A binder at this site must cover nonpolar side chains spread over strands, helices and loops while accommodating the polar groups among them. The target was 2-amino-4-hydroxy-6-hydroxymethyldihydropteridine pyrophosphokinase from Bacteroidales, and the starting design was a helical minibinder of 82 residues. All structures and outcomes were computed, with each effect judged by a score of the predicted interface and nothing measured in the lab.

Target sequence: MSGRNKFTDMPQPNILIIGMGSNHNAAANLEMARQELKKRYPQTVFSNVRDTEPVGFKRNTALFTNQLALLKTEDDIPAVRSFLKSLEQLAQRTAADKANEIVRLDLDILQANETIIKKEELQRSYYQDALSELPRF

Starting binder and initial lead: NTPWEDARIAIILVKLAAKNGVKNLDLYKRLLKILEESLKSDELTPEQRKATKEAIKIAKKMIKEVEAERKASGGEESNENQ

Folding the sequences together gives this model.
Amino acid sequence: MSGRNKFTDMPQPNILIIGMGSNHNAAANLEMARQELKKRYPQTVFSNVRDTEPVGFKRNTALFTNQLALLKTEDDIPAVRSFLKSLEQLAQRTAADKANEIVRLDLDILQANETIIKKEELQRSYYQDALSELPRF
Amino acid sequence: NTPWEDARIAIILVKLAAKNGVKNLDLYKRLLKILEESLKSDELTPEQRKATKEAIKIAKKMIKEVEAERKASGGEESNENQ
Repeated sequence: MSGRNKFTDMPQPNILIIGMGSNHNAAANLEMARQELKKRYPQTVFSNVRDTEPVGFKRNTALFTNQLALLKTEDDIPAVRSFLKSLEQLAQRTAADKANEIVRLDLDILQANETIIKKEELQRSYYQDALSELPRF
Repeated sequence: NTPWEDARIAIILVKLAAKNGVKNLDLYKRLLKILEESLKSDELTPEQRKATKEAIKIAKKMIKEVEAERKASGGEESNENQ
């Protein structure tokens, strides 16, 4: 009787919500990110992009371009995080960027399954609006 | 997507939105519709059905809260189409 649960409890894919952001070469950097995410995770769904005012920036007034992605994957969370880091590196992030408030590409896991990881970021209005664009039912 | 796959994504999104105080009425109405449609399926297990029903309650609560806030502020704007 108990052995039957192993066959019916096959692992469910991870559902991840990714925050995507850039205030420098945003169109190119976000397009690269979208293409690489679709290549690695073909079921990825993207919200529309939104240009937004920077939050908490004092040295750089450039608009951010933000977008959400919803990923479905059997990869574990560390593997996804490592992949996102590799995409940020492809955007050629430098040590001086932080001091100059330049964000070439920022890819953050905001939520994994039912676990909220970046609550404050998810509360921003542009993400609230973008959430409705993720269900494609 | 299967009925459970649809429901699971909707459950995740409705709980996320509610926990963060999201005030997007369209979002909650769309998620509610998905959850109710999934609930019509015979394919859900009792646990999946329970989780789906719980999310429906959350979505309905949030719809009421957002509608109440719009009525309170929309009483100043509600007559633009009249």

## R30Q

The R30Q variant scored far below the starting design. Binder Arg30, in helix 2, had hydrogen-bonded to the backbone of target Ser132. The shorter, neutral glutamine may not have reached it, although no reliable pose emerged to show this.

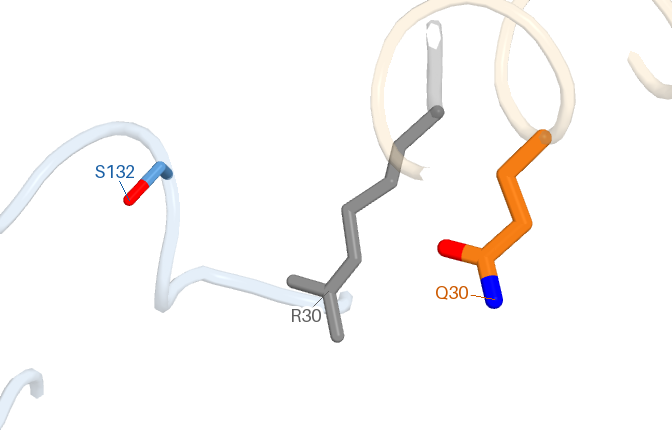
R30Q is shown near target Ser132, with the old side chain gray, the new one orange and the target residue blue. Only one of the repeated predictions is pictured each time, with dashes for its possible hydrogen bonds; the description keeps to bonds found in a majority of the models.

## I9L

With I9L, the design was predicted to bind worse. Binder Ile9, in helix 1, had rested against target Phe137, whereas the variant could not be placed with confidence. Since leucine matches isoleucine in size, the position of the branch probably mattered.

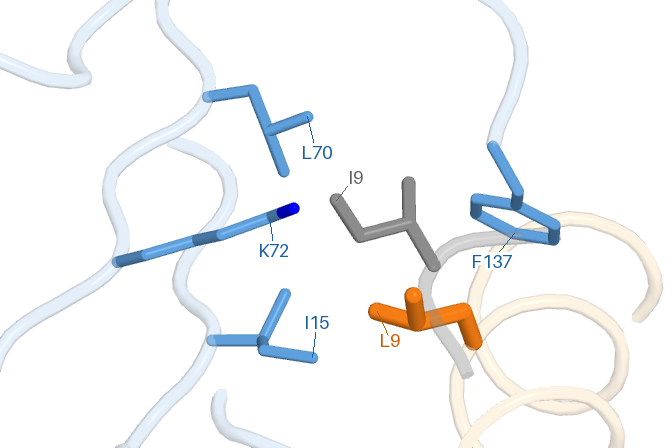
I9L is shown with target Ile15, Leu70, Lys72 and Phe137.

## L27Y

L27Y was expected to enhance affinity greatly, and this variant became the current lead. Like the leucine it replaced in helix 2, Tyr27 packed against target Leu131 and Ser132, but it also hydrogen-bonded to the target backbone at Leu131 and Leu134. Its hydroxyl thus appeared to add a polar anchor without sacrificing that packing. Elsewhere, binder Ile9 gained contact with target Pro135, while binder Asn20 and Val22 lost their packing against target Gln123 and Gln128, respectively.

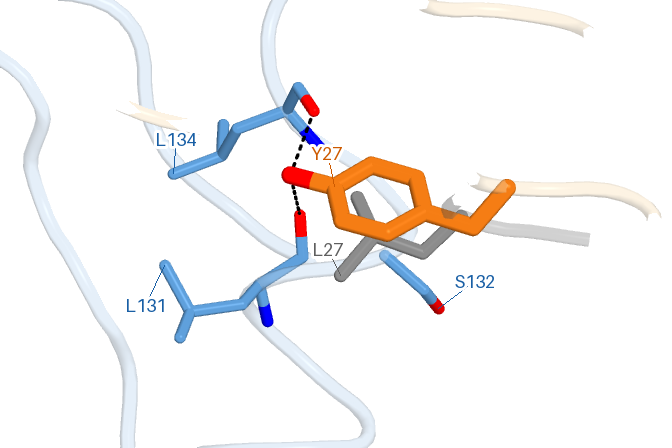
L27Y is shown with target Leu131, Ser132 and Leu134.

## S73K

Adding S73K gave a variant inferior to the current lead by the score. Neither serine nor lysine at this helix 3 position touched the target consistently, so the contacts left the result unexplained.

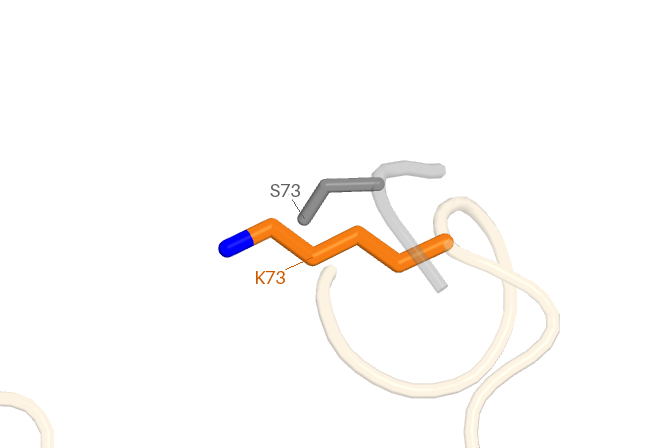
S73K is shown with no target residue close enough to draw.

## V22M+K33E

V22M+K33E scored above the current lead, and both swaps were carried forward with L27Y. In the binder loop after helix 1, Val22 had only grazed target Gln128, whereas the longer, flexible methionine lay against both Gln128 and Leu131. Binder position 33 made no lasting target contact in either form. Methionine was therefore the likelier contributor, though this variant did not separate the two.

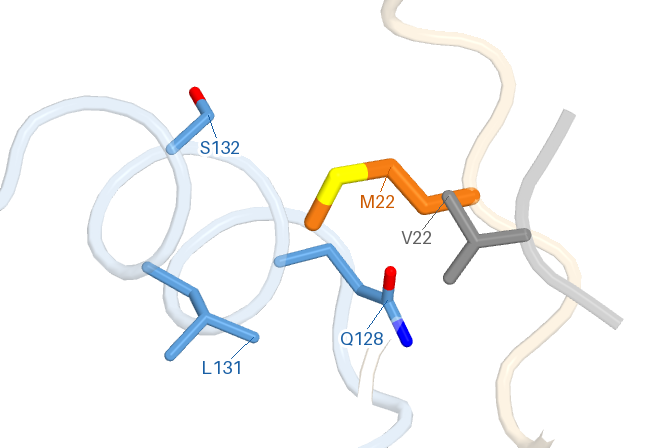
V22M is shown with target Gln128, Leu131 and Ser132.

## I9W+K15R

I9W+K15R was predicted to bind far worse than the current lead. Binder Ile9 had packed against target Ile15 and Phe137, and binder Lys15 had formed a salt bridge with target Glu114. The variant had no dependable pose. Arginine preserves the charge, making tryptophan's bulk a plausible but unproven cause.

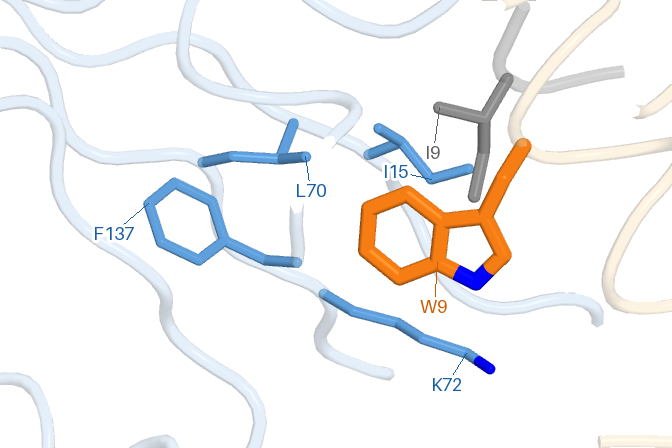
I9W is shown with target Ile15, Leu70, Lys72 and Phe137.

## R8E

The charge reversal R8E was expected to reduce affinity. From helix 1, binder Arg8 had hydrogen-bonded to target Gln12, Asn113 and the backbone of Pro13. In a different pose, the glutamate formed a salt bridge with target Arg81 but lay near the like charge of target Asp108. A carboxylate cannot replace arginine as a hydrogen-bond donor, which may explain the move.

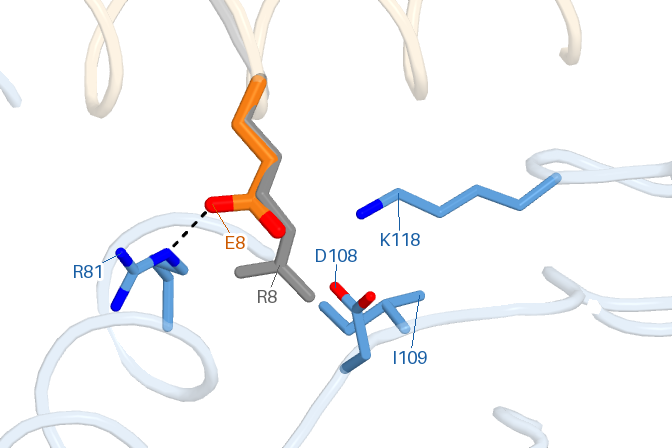
R8E is shown with target Arg81, Asp108, Ile109 and Lys118, the old binder laid onto the new pose.

## R8P+I9S

R8P+I9S scored below the current lead. The arginine's hydrogen bonds and the isoleucine's nonpolar contacts gave way to another pose. There, binder Pro8 touched target Phe7 and made a backbone hydrogen bond to target Gln12, while binder Ser9 hydrogen-bonded to target Lys72. Proline may also have strained helix 1, but neither swap could be blamed alone.

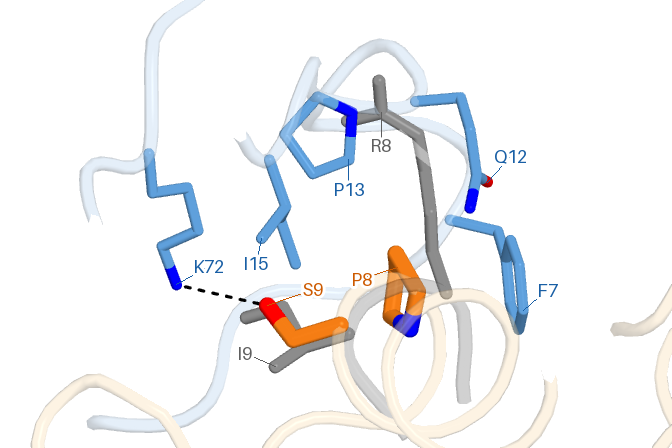
R8P+I9S is shown with target Phe7, Gln12, Pro13, Ile15 and Lys72, the old binder overlaid on the new pose.

## L16Y

By the score, L16Y was far inferior to the current lead. Binder Leu16, in helix 1, had nestled among target Gln111, Ile116, Leu122 and Leu131. The variant docked differently and left tyrosine without a stable partner, suggesting that the rigid ring did not fit that space.

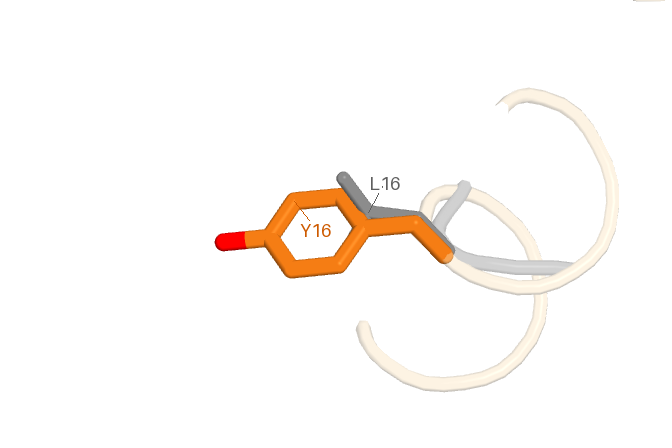
L16Y is shown with the old binder laid onto the new pose and no target residue nearby.

## N20Y+R30W

N20Y+R30W was expected to reduce affinity sharply. Binder Asn20 had hydrogen-bonded to the backbone of target Leu122 and touched Gln128, while binder Arg30 by now only brushed target Ser132, Leu134 and Arg136. In a new pose, the tyrosine had no persistent contact, and the tryptophan lay against target Phe7, Asp9, Met10 and Pro11. This packing apparently failed to replace the original interface, and either swap could have been responsible.

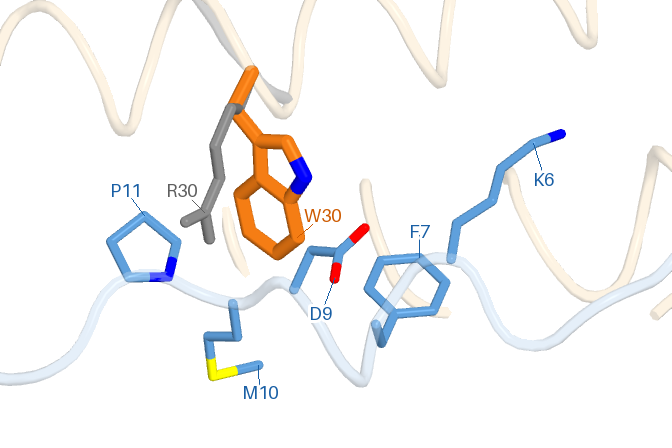
R30W is shown with target Lys6, Phe7, Asp9, Met10 and Pro11, the old binder overlaid on the new pose.

## M22A+E33I

The M22A+E33I variant was predicted to bind worse. Alanine lost the methionine's contacts with target Gln128 and Leu131, and binder position 33 remained unengaged. A new salt bridge between binder Asp6 and target Arg136 evidently did not compensate. Reach at binder position 22 again seemed useful, though the swaps were again paired.

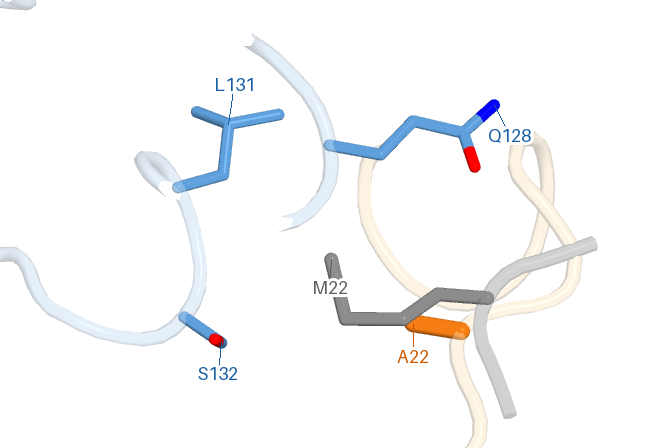
M22A is shown with target Gln128, Leu131 and Ser132.

## R8I

R8I scored far below the current lead. The pose changed, and isoleucine made no steady contact in place of the arginine's bonds to target Gln12, Pro13 and Asn113. As with glutamate and proline, the loss of a long hydrogen-bond donor offered a likely reason.

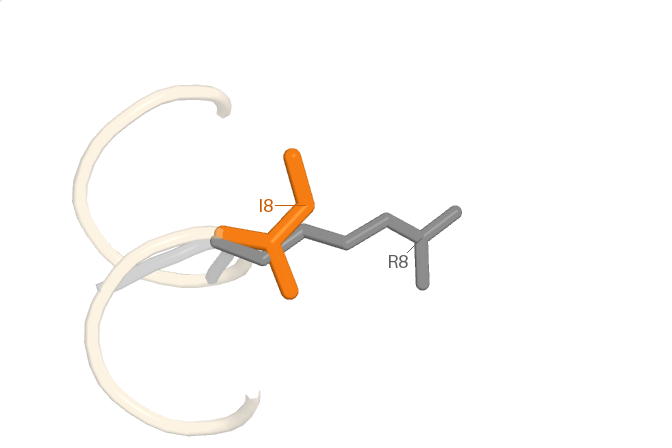
R8I is shown with the old binder laid onto the new pose and no target residue in range.

## L13F

L13F scored about level with the current lead and was not retained. Binder Leu13, in helix 1, had scarcely reached target Ile17 and Leu131. Phenylalanine packed against both, as well as target Leu70, Leu134 and Pro135, and helix 2 gained contacts too. The contacts did not explain why this extra packing brought no benefit.

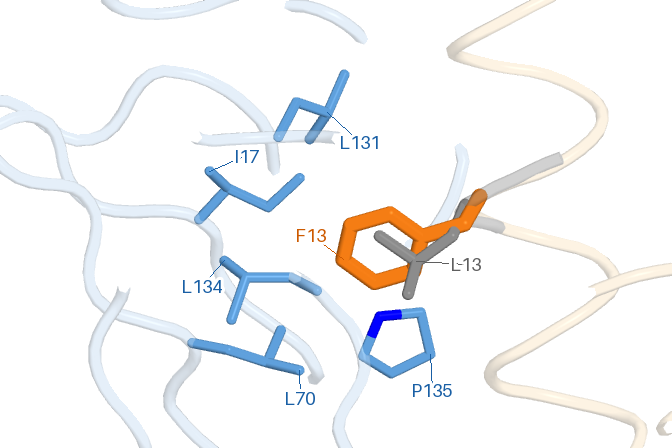
L13F is shown with target Ile17, Leu70, Leu131, Leu134 and Pro135.

## I9V+L16H

I9V+L16H was far inferior by the score. In an altered pose, binder position 9 exchanged target Ile15 and Phe137 for Phe7, while histidine kept none of the leucine's contacts around target Ile116 and Leu122. Shortening one side chain or putting a polar ring on the other could each have dislodged helix 1.

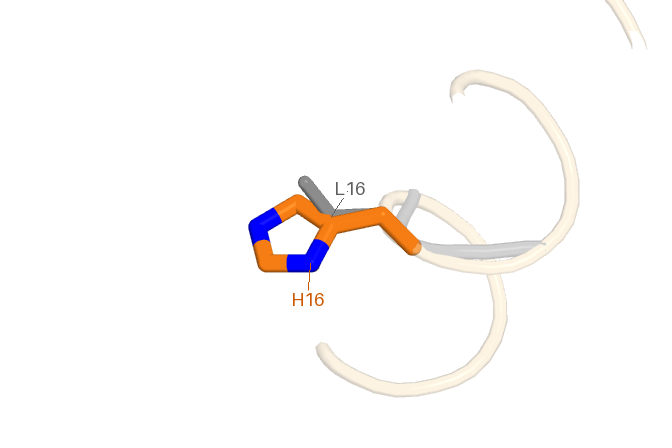
The L16H swap of this pair is shown with the old binder overlaid on the new pose and no target residue nearby.

## N24V

With N24V, the design was predicted to bind much worse. Binder Asn24, in the loop before helix 2, had hydrogen-bonded to target Ser132, which a valine side chain cannot do. Valine may also have disfavored the loop's turn, but the pose was too uncertain to tell.

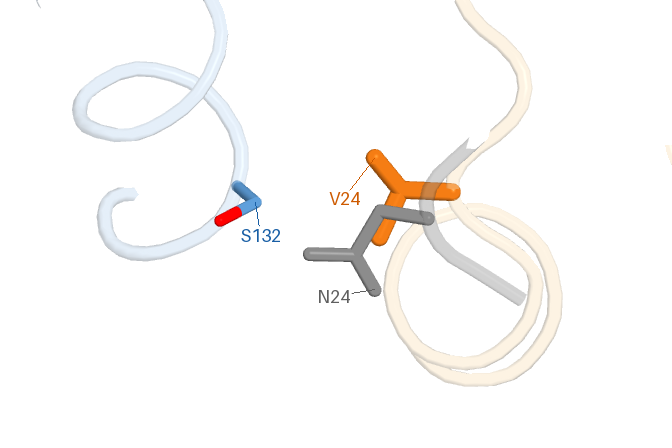
N24V is shown with target Ser132.

## L16H

On its own, L16H scored far below the current lead. The binder again docked differently, with histidine holding none of the leucine's contacts with target Gln111, Ile116, Leu122 and Leu131. This swap was thus sufficient for a large loss without I9V, and, like tyrosine, it suggested a poor fit for polar rings.

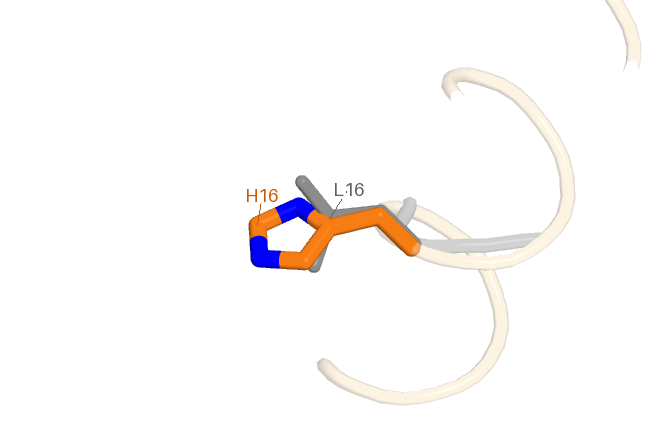
L16H is shown with the old binder laid onto the new pose and no target residue close enough to draw.

## I9A

I9A was expected to reduce affinity. Alanine retained contact with target Phe137 but lost Ile15, probably being too short to span both. As the pose shifted, binder Asp6 and Leu16 gained contacts, but binder Asn1, Trp4 and Arg8 lost hydrogen bonds to target Lys72, Gln12 and Asn113, respectively.

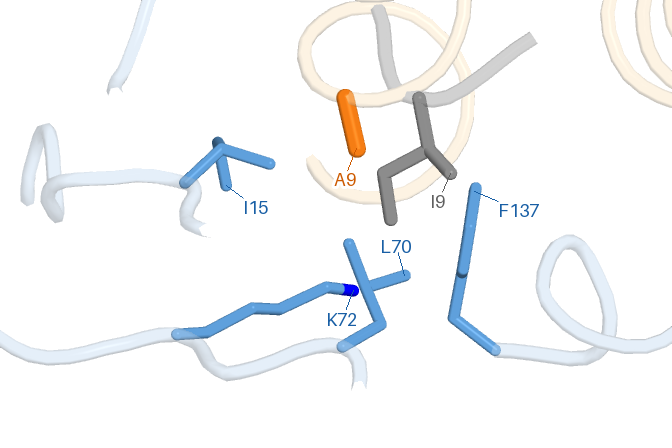
I9A is shown with target Ile15, Leu70, Lys72 and Phe137.

## L16A

L16A was superior by the score and became the current lead. In a shifted pose, alanine touched target Glu114 instead of Gln111, Ile116, Leu122 and Leu131. Binder Asp6, Arg8 and Ile12 gained packing against target Phe137, Pro13 and Glu114, respectively. Binder Trp4 and Arg8 lost their respective hydrogen bonds to target Gln12 and Asn113, and binder Lys15 lost its salt bridge. A small, helix-favoring residue may have let helix 1 settle in a way that larger ones prevented.

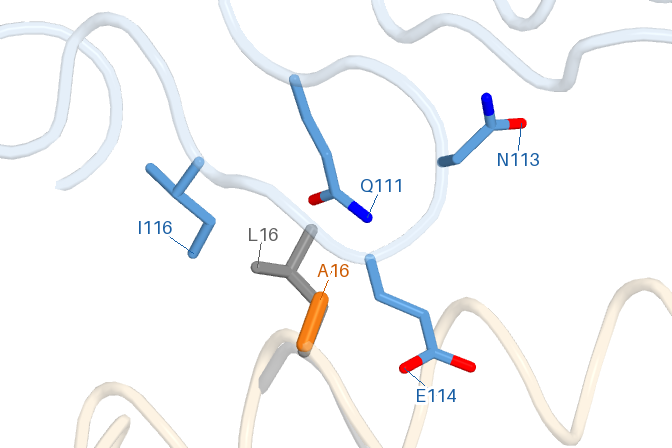
L16A is shown with target Gln111, Asn113, Glu114 and Ile116, the old binder overlaid on the new pose.

## What the predictions favored

The best design, L16A+V22M+L27Y+K33E, scored far above the start and had a confidently predicted interface.

Final binder: NTPWEDARIAIILVKAAAKNGMKNLDYYKRLLEILEESLKSDELTPEQRKATKEAIKIAKKMIKEVEAERKASGGEESNENQ

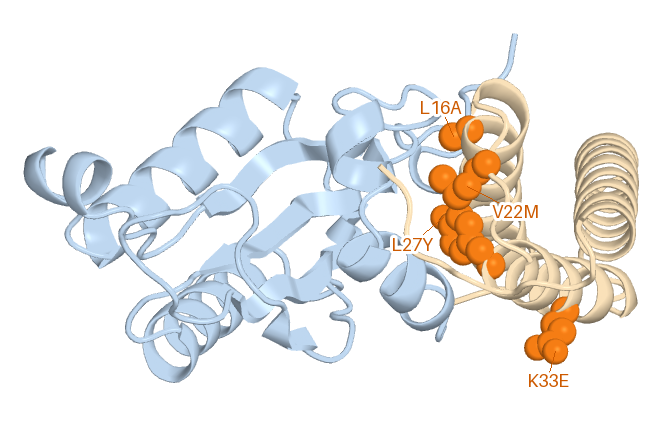
The final complex is shown with the target pale blue, the binder pale orange and the side chains changed from the start as orange spheres.

On binder helix 1, the predictions favored arginine at position 8 to donate hydrogen bonds to target Gln12 and Pro13, isoleucine at 9 to span target Ile15 and Phe137, and a small residue at 16. Binder Ile12 and Lys19, never varied, added packing and a salt bridge with target Glu114.

In the binder loop, they favored asparagine at 24, which ended up hydrogen-bonded to target Gln128, and probably a long nonpolar side chain at 22. On helix 2, they favored tyrosine at 27 and arginine at 30. In the final pose, the tyrosine packed against target Leu131 and Pro135 without its earlier hydrogen bonds, and the arginine bonded to the Pro135 backbone.

The predictions argued against polar rings at binder position 16, reshaping or shrinking Ile9, and replacing the binder's hydrogen-bonding Arg8, Asn24 or Arg30. Extra packing alone, as with phenylalanine at position 13, was not enough to improve predicted binding.